Q: The target is a bacterial nucleotidyltransferase domain protein: MKTVNEDSLQEITHRLVEVFHPEQVILFGSYAWGTPTADSDVDVMVIVPESDLSDYQRAVLGHRSLSGLGIPKDVIVRTRAEFDALREVRASLEYKIARQGRVLYDQRQSATRAELAHQSTT

The starting minibinder is: QAKRDGDYTREETREIFRKEIRKLRETYKLLIREFPDEDAAREATRGFRRRYRMRVRPYREYFNQ

Folding the sequences together gives this model.
């Protein structure tokens, strides 16, 4: 039985960042806010600044980026504009993700944190 | 003028739901029509029912209030 753990989430995040260069990668679903079972998918939202890709092309790339991990997974790719339009709709998945999702990667915080750490060495 | 959390009416929410479901179904149709041999596309279509349920369930719960 394959167990989803922090190493699995780190590998998923690393692969998605390399492929999509996102603003954020957010874990959602049972692994973020529920009680996962052995059959539960690892659900991940990838938020990119912009994209010329169709929903179909995003789905293909998302699935291929995580090929070979041996865990059930699902990847949703949204642009920032698409995600922000839905996050205020109470019944939407994006509403819940924005409030209860677990942020696995944030491009701006990672860059800012590195810069602040560098600055603090006087 | 921009909507805030909880400002959408039931009718507006239904229109958003219909639009989102239509997009999901059109993506599925393209996967089976345009790229039938891609392993990633086949894997993605296998998850379609689950994605559909994840989108639909919160709206169904909302409308049953």
């Amino acid at each position: 039985m394959k167990t989803v753990n922090e190493d699995s989430l780190q590998e998923i995040t690393h692969r998605l960042v390399e492929v999509f260069h996102p603003e954020q990668v957010i874990l959602f679903g049972s692994y973020a806010w529920g009680t996962p079972t052995a059959d539960s998918d690892v659900d991940v939202m990838v938020i990119v600044p912009e994209s010329d890709l169709s929903d179909y092309q995003r789905a293909v790339l998302g699935h291929r980026s995580l090929s070979g991990l041996g865990i059930p997974k699902d990847v949703i790719v949204r642009t920032r504009a698409e995600f922000d339009a839905l996050r205020e709709v109470r019944a939407s998945l994006e509403y819940k993700i924005a409030r209860q999702g677990r942020v696995l990667y944030d491009q701006r915080q990672s860059a800012t944190r590195a810069e602040l750490a560098h600055q603090s060495t006087t | 003028q921009a909507k805030r959390d909880g400002d959408y009416t039931r009718e507006e929410t239904r229109e958003i739901f219909r639009k989102e479901i239509r997009k999901l179904r059109e993506t599925y149709k393209l996967l089976i029509r345009e790229f039938p041999d891609e392993d990633a596309a086949r894997e993605a279509t296998r998850g379609f029912r689950r994605r559909y349920r994840m989108r639909v369930r919160p709206y169904r719960e909302y409308f049953n209030q």

A: Every structure and change in binding described here is computed, and none is measured.

Q: The first round gives the binder leucine in place of Phe35 and valine in place of Tyr59. Better, worse or a tie?

A: Worse, by prediction, so the start remains the reference, the best design so far. Phe35, in a loop, has no lasting contact, while Tyr59, on helix 2, rests against target Ala91 and Ser92. Valine may be too short to do that, but the variant cannot be placed reliably.

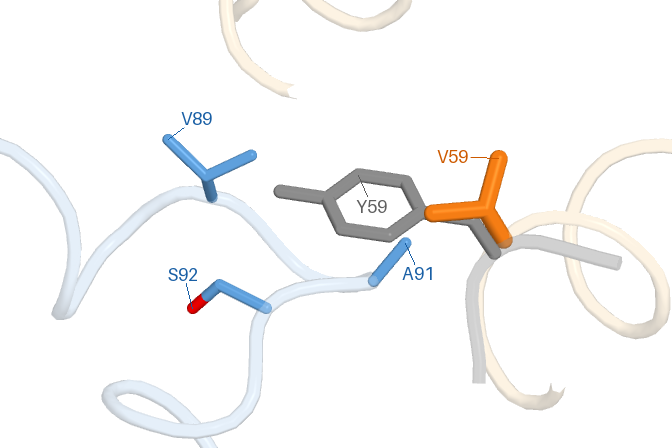
Valine in place of binder Tyr59 near target Val89, Ala91 and Ser92, with the old side chain gray, the new orange and the target blue. Only one of the repeated predictions is pictured each time, with dashes for its possible hydrogen bonds; the text goes by what most predictions agree on, which may be fewer bonds.

Q: Any binding penalty from glutamate in place of Ala40 and alanine in place of Gly47?

A: None; a bonus is predicted, and this becomes the reference. On helix 2, Ala47's methyl group meets target Asp74, where glycine has no stable contact. Ala40 only grazes target His63, and Glu40 also brushes Arg64 and Ser67. Either mutation could be responsible.

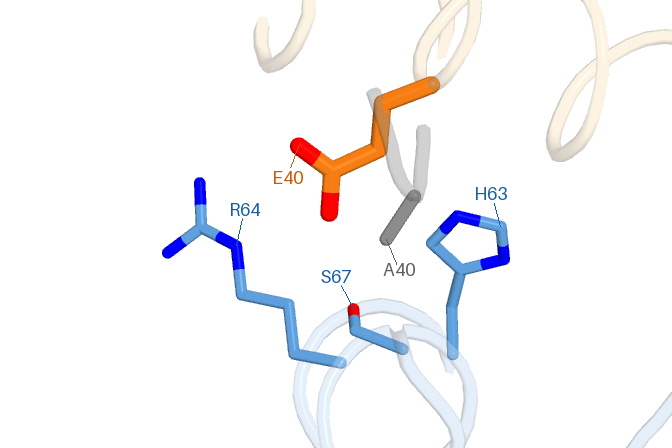
Glutamate in place of Ala40 near target His63, Arg64 and Ser67, with the old binder overlaid on the new pose.

Q: Do histidine in place of Arg51 and methionine in place of Tyr59 compromise recognition of the target?

A: Yes, predicted recognition suffers badly, and no trustworthy pose emerges. Arg51, on helix 2, forms a salt bridge with target Asp74, hydrogen-bonds to the Val75 backbone and lies against Ile76. Shorter, mostly neutral histidine probably cannot do all that, though losing the binder's Tyr59 ring may also matter.

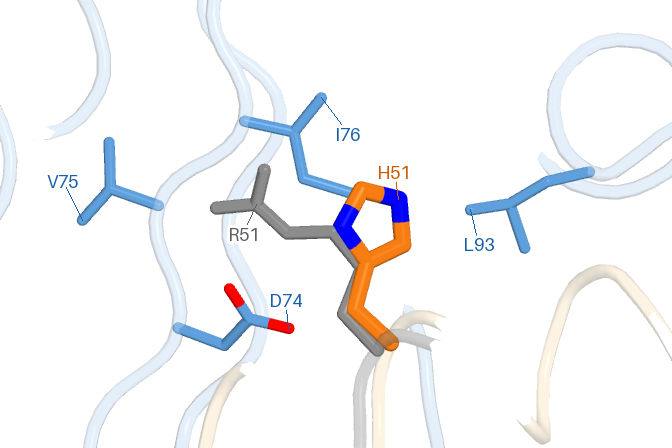
Histidine in place of Arg51, near target Asp74, Val75, Ile76 and Leu93.

Q: With methionine in place of Glu20 and phenylalanine in place of Leu31, would the binder lose grip?

A: Yes, its modelled grip loosens. On helix 1, Met20 gives up glutamate's contact with target Leu86. Leu31 touches target Tyr56 and Ala59, whereas the larger ring meets Ala59, Val60 and His63. Contacts form elsewhere, but Ala47 leaves target Asp74, suggesting a shifted fit.

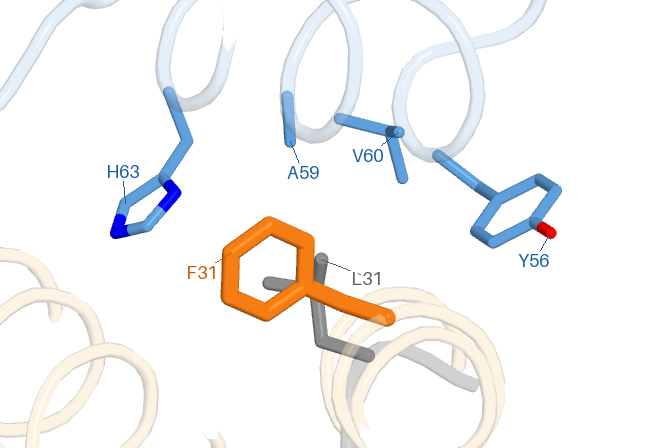
Phenylalanine in place of Leu31, near target Tyr56, Ala59, Val60 and His63.

Q: How would you tag isoleucine in place of Ala47 with alanine in place of Arg50: better, worse or tie?

A: Worse, as computed. Arg50, on helix 2, pairs with target Asp41 and Asp43, while alanine just skims Asp41. Ile47, despite its size, only grazes target Lys73 and Asp74. The missing salt bridges are a plausible cause.

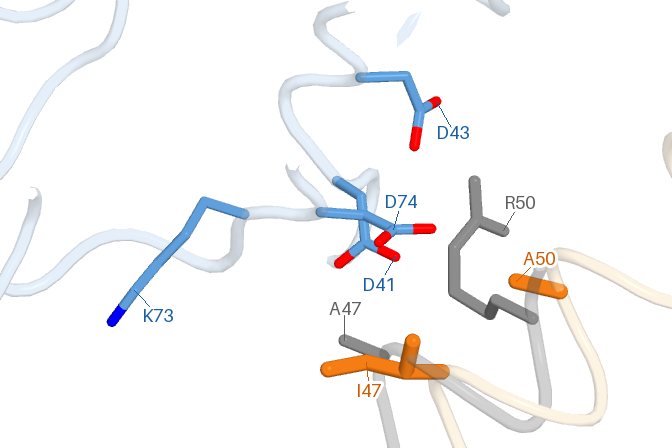
Isoleucine in place of Ala47 and alanine in place of Arg50, near target Asp41, Asp43, Lys73 and Asp74.

Q: Is there a penalty for serine in place of Glu40 and glutamate in place of Arg55?

A: Yes, a predicted penalty. Ser40 loses glutamate's light contacts. On helix 2, Arg55 pairs with target Glu94 near the positive Arg78; Glu55 pairs with Arg78 near the negative Glu94, trading one repulsion for another. Binder Arg51 also loses its salt bridge and hydrogen bond.

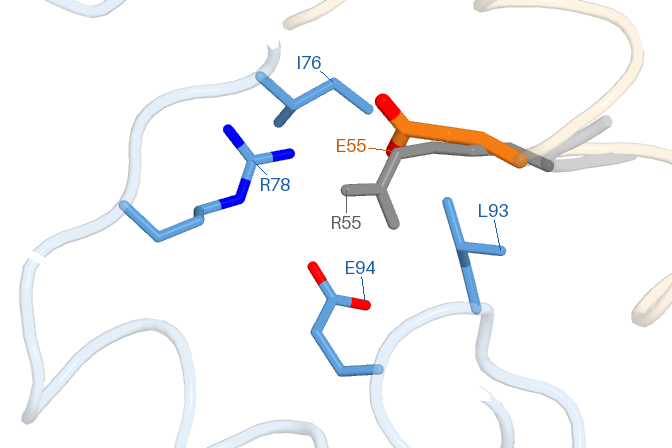
Glutamate in place of Arg55, near target Ile76, Arg78, Leu93 and Glu94.

Q: Does recognition suffer with tyrosine in place of Ile16 and threonine in place of Arg51?

A: Yes, severely in the prediction, which leaves the pose uncertain. Ile16, on helix 1, normally sits against target Val89. Tyrosine may crowd that spot, and threonine lacks Arg51's reach and charge for target Asp74.

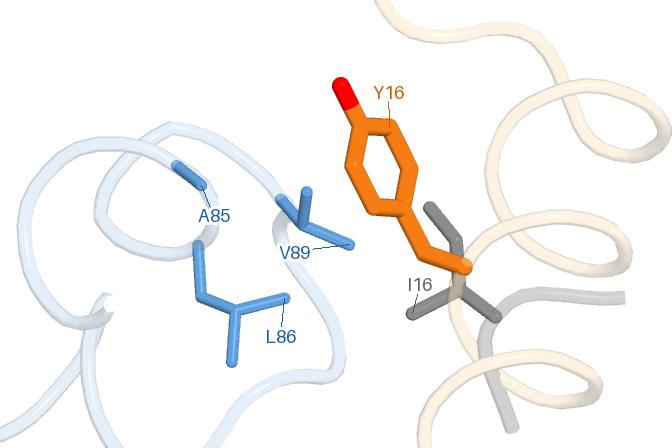
Tyrosine in place of Ile16, near target Ala85, Leu86 and Val89.

Q: Would threonine in place of Lys23 and leucine in place of Ala44 loosen the grip?

A: No, it is expected to tighten, and both join the reference. Thr23, on helix 1, settles against target Asp55, which lysine hardly reaches. Leu44, on helix 2, keeps alanine's contact with target His63, perhaps burying more surface. Binder Asp5 and Tyr28 gain hydrogen bonds to target Tyr95 and Asp74 respectively, although binder Arg46 loses its salt bridge.

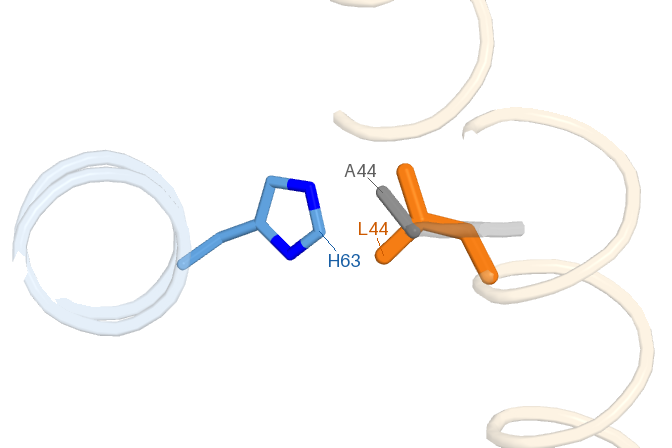
Leucine in place of Ala44, beside target His63.

Q: Better, worse or a tie for asparagine in place of Thr27 and leucine in place of Pro58?

A: The prediction is worse. On helix 1, Asn27 turns a faint contact with target Asp55 into a hydrogen bond, while position 58, on helix 2, moves from target Ala91 to Leu93. Binder Asp5 and Tyr28 each lose a hydrogen bond and Thr23 its packing, which may outweigh the gain.

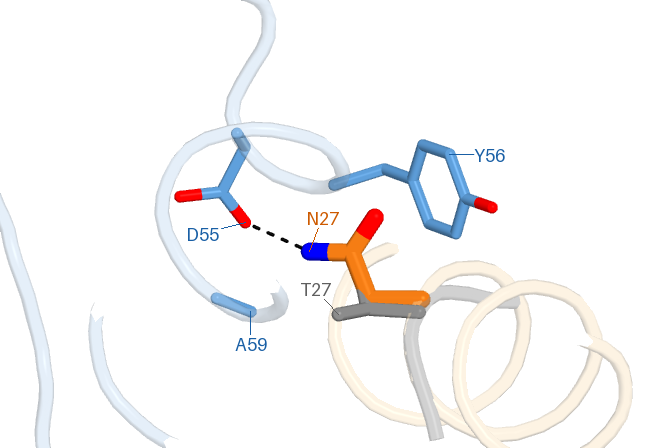
Asparagine in place of Thr27, near target Asp55, Tyr56 and Ala59.

Q: Any cost to binding from arginine in place of Ala2 and glutamate in place of Arg22?

A: None; predicted binding improves, making this the reference. Neither loop position 2 nor helix 1 position 22 holds a target contact, before or after, so direct contacts don't explain it. Elsewhere, Glu40 gains a salt bridge with target Arg64 and binder Glu43 returns to target His63, while binder Asp5 loses its hydrogen bonds.

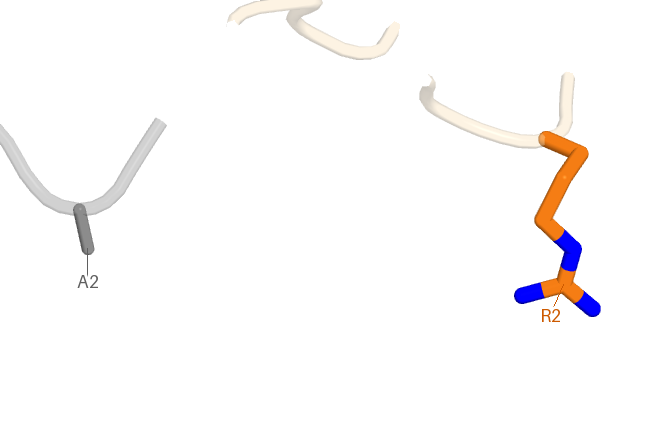
Arginine in place of Ala2, with the old binder overlaid on the new pose and no target residue near enough to draw.

Q: Do asparagine in place of Arg46 and tyrosine in place of Ala47 compromise recognition?

A: Yes, modelled recognition falls sharply. Asn46, on helix 2, drops the salt bridge that arginine now makes with target Asp41. Tyr47 reaches beyond target Asp74 to Ala59 and Val75, but binder Glu40 and Leu44 lose packing, as though the ring props the helix away.

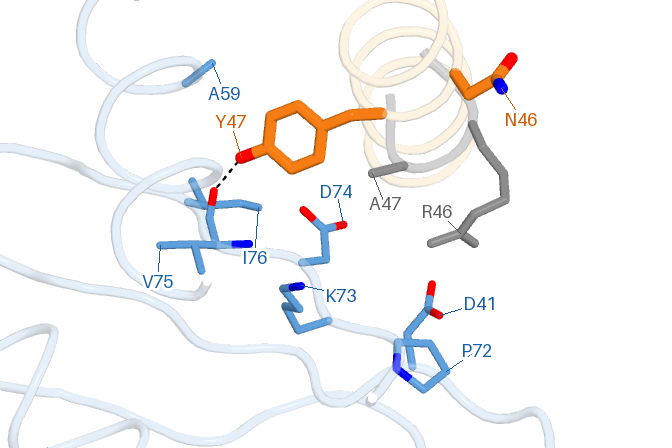
Tyrosine in place of Ala47 and asparagine in place of Arg46, near target Asp41, Ala59, Asp74 and Val75.

Q: If the binder had phenylalanine in place of both Leu30 and Leu44, would it lose grip?

A: Yes, its predicted grip loosens greatly. The rings keep the leucines' partners: target Tyr56 for position 30 on helix 1, and target Ala59 and His63 for position 44. Yet binder Glu40, Ala47 and Phe48 each lose a contact, so the bulk may disturb helix 2's seating.

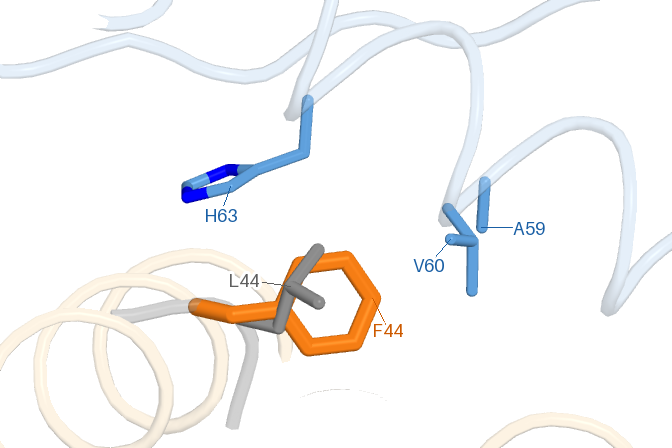
Phenylalanine in place of Leu44, near target Ala59, Val60 and His63.

Q: Which tag fits arginine in place of Glu20 with serine in place of Glu40?

A: Far worse, by prediction, with no dependable pose. Glu20 lies against target Leu86 near Glu94, so a positive charge looks attractive, but target Arg78 might repel it. Serine also cannot supply Glu40's salt bridge to target Arg64.

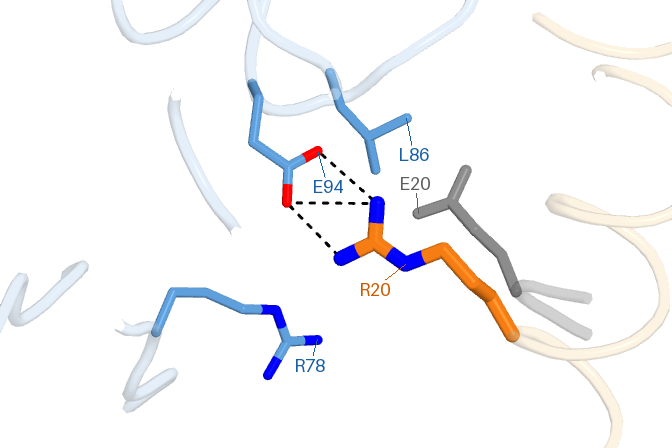
Arginine in place of Glu20, near target Arg78, Leu86 and Glu94.

Q: Any penalty from phenylalanine in place of both Arg46 and Arg51?

A: Yes, a large computed one. Phe46 loses hold of target Asp41. Phe51 touches target Ile76 and Leu93 but lacks arginine's bonds to Asp74 and Val75. Nonpolar contact seems a poor substitute for charge pairing along this acidic patch.

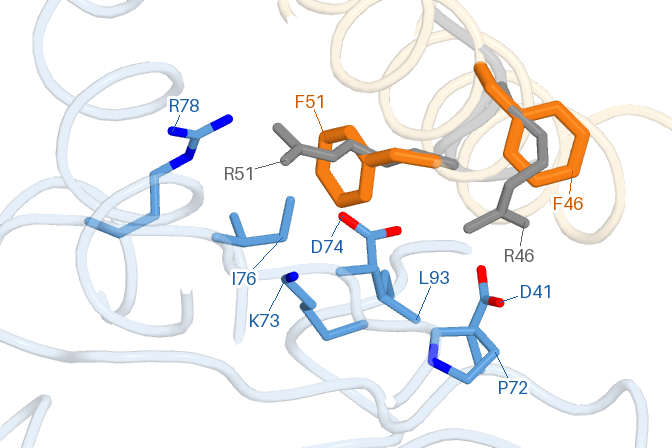
Phenylalanine in place of Arg46 and Arg51, near target Asp41, Asp74, Ile76 and Leu93.

Q: Is recognition compromised by leucine in place of Gly6 and arginine in place of Tyr59?

A: Yes, heavily in the prediction, and the binder's placement is unclear. Gly6, in a loop, only brushes target Glu88, but its flexibility could matter. Arginine may also suit target Ala91 and Ser92 less than tyrosine's ring does.

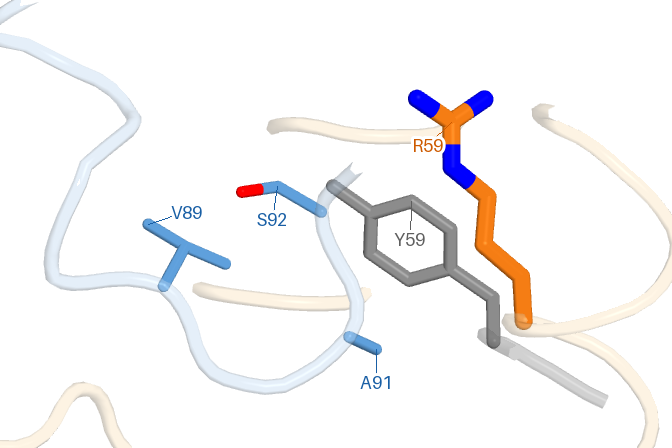
Arginine in place of Tyr59, near target Val89, Ala91 and Ser92.

Q: Would the grip slip with tryptophan in place of Phe35 and tyrosine in place of Arg50?

A: Yes, a much looser grip is expected. Phe35 now touches target Val60, and tryptophan loses that contact. Tyr50 lies against target Asp41, Asp43 and Asp74, but its hydrogen bond to Asp43 probably cannot replace arginine's salt bridges.

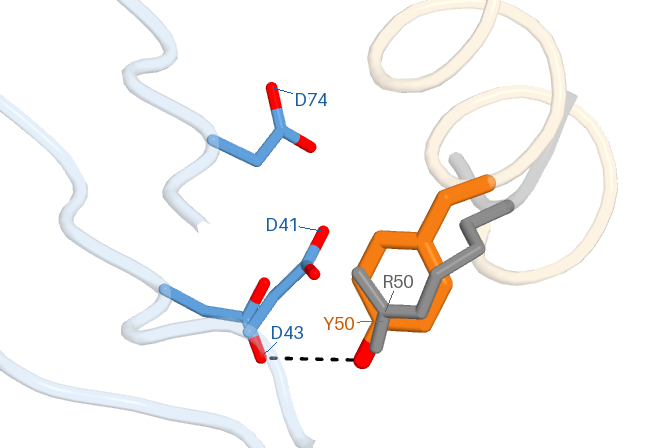
Tyrosine in place of Arg50, near target Asp41, Asp43 and Asp74.

Q: Serine in place of Glu40 and phenylalanine in place of Tyr62: better, worse or tie?

A: Worse, as modelled. Phe62, on helix 2, keeps tyrosine's contact with target Ala91. Ser40 gives up target Arg64 and scarcely reaches His63, making it the likelier cause, though this round doesn't isolate it.

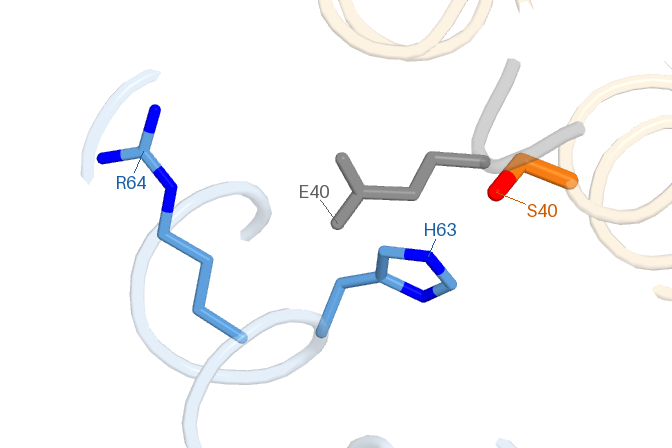
Serine in place of Glu40, near target His63 and Arg64.

Q: Do valine in place of Ile16 and tryptophan in place of Glu40 carry a penalty?

A: Yes, a steep predicted one, without a credible pose. Valine may fall short of target Val89, and tryptophan puts uncharged bulk where glutamate pairs with target Arg64.

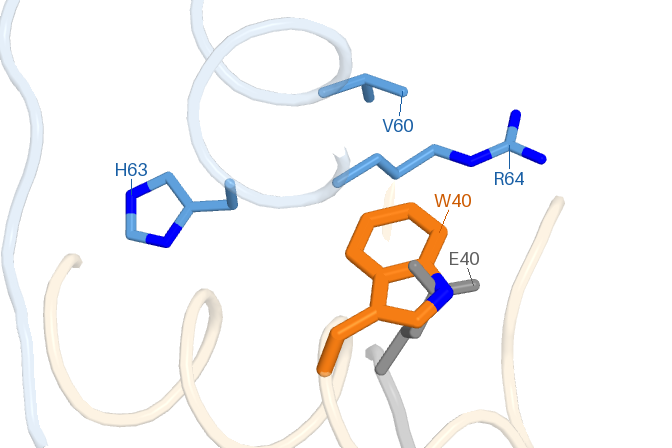
Tryptophan in place of Glu40, near target Val60, His63 and Arg64.

Q: Do asparagine in place of Thr27 and serine in place of Glu40 impair recognition?

A: Yes, predicted recognition declines. Asn27 keeps threonine's contacts with target Asp55 and Tyr56. Ser40 hydrogen-bonds to target His63 but forfeits the Arg64 salt bridge, and binder Leu44 and Phe48 leave target Ala59. Those losses may explain it.

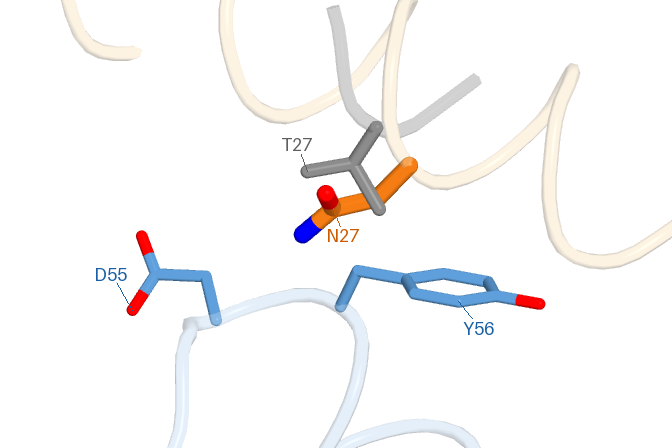
Asparagine in place of Thr27, near target Asp55 and Tyr56.

Q: Which design is best overall?

A: The reference from round ten, carrying Arg2, Glu22, Thr23, Glu40, Leu44 and Ala47. It is predicted to be far better than the start, with a confidently modelled interface: QRKRDGDYTREETREIFRKEIETLRETYKLLIREFPDEDEARELTRAFRRRYRMRVRPYREYFNQ

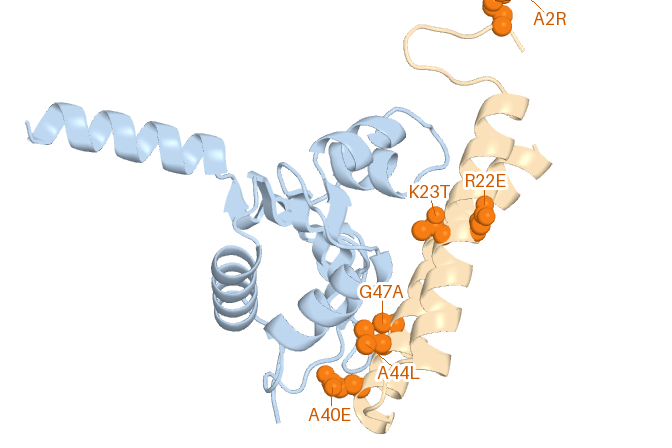
The final complex, with the target pale blue, the binder pale orange and side chains that differ from the start as orange spheres.

Q: What does this target want from a binder?

A: The predictions favor matched charges along helix 2: Arg46 and Arg50 for the target's Asp41 and Asp43 patch, Arg51 for target Asp74 and the Val75 backbone, Arg55 for target Glu94, and Glu40 for target Arg64.

They also favor closely fitted packing, with small Ala47 against target Asp74, medium-sized Leu44 against target Ala59 and His63, and the binder's Tyr59 and Tyr62 rings over target Ala91. On helix 1, Ile16 covers target Val89, while the binder's Thr23, Thr27, Leu30 and Leu31 line target Asp55 and Tyr56.

They disfavor removing those charges, replacing Tyr59, or putting aromatic rings at binder positions 31, 44 and 47, where the extra bulk comes with lost contacts elsewhere. Since every round pairs two mutations, each preference at a single position remains an inference.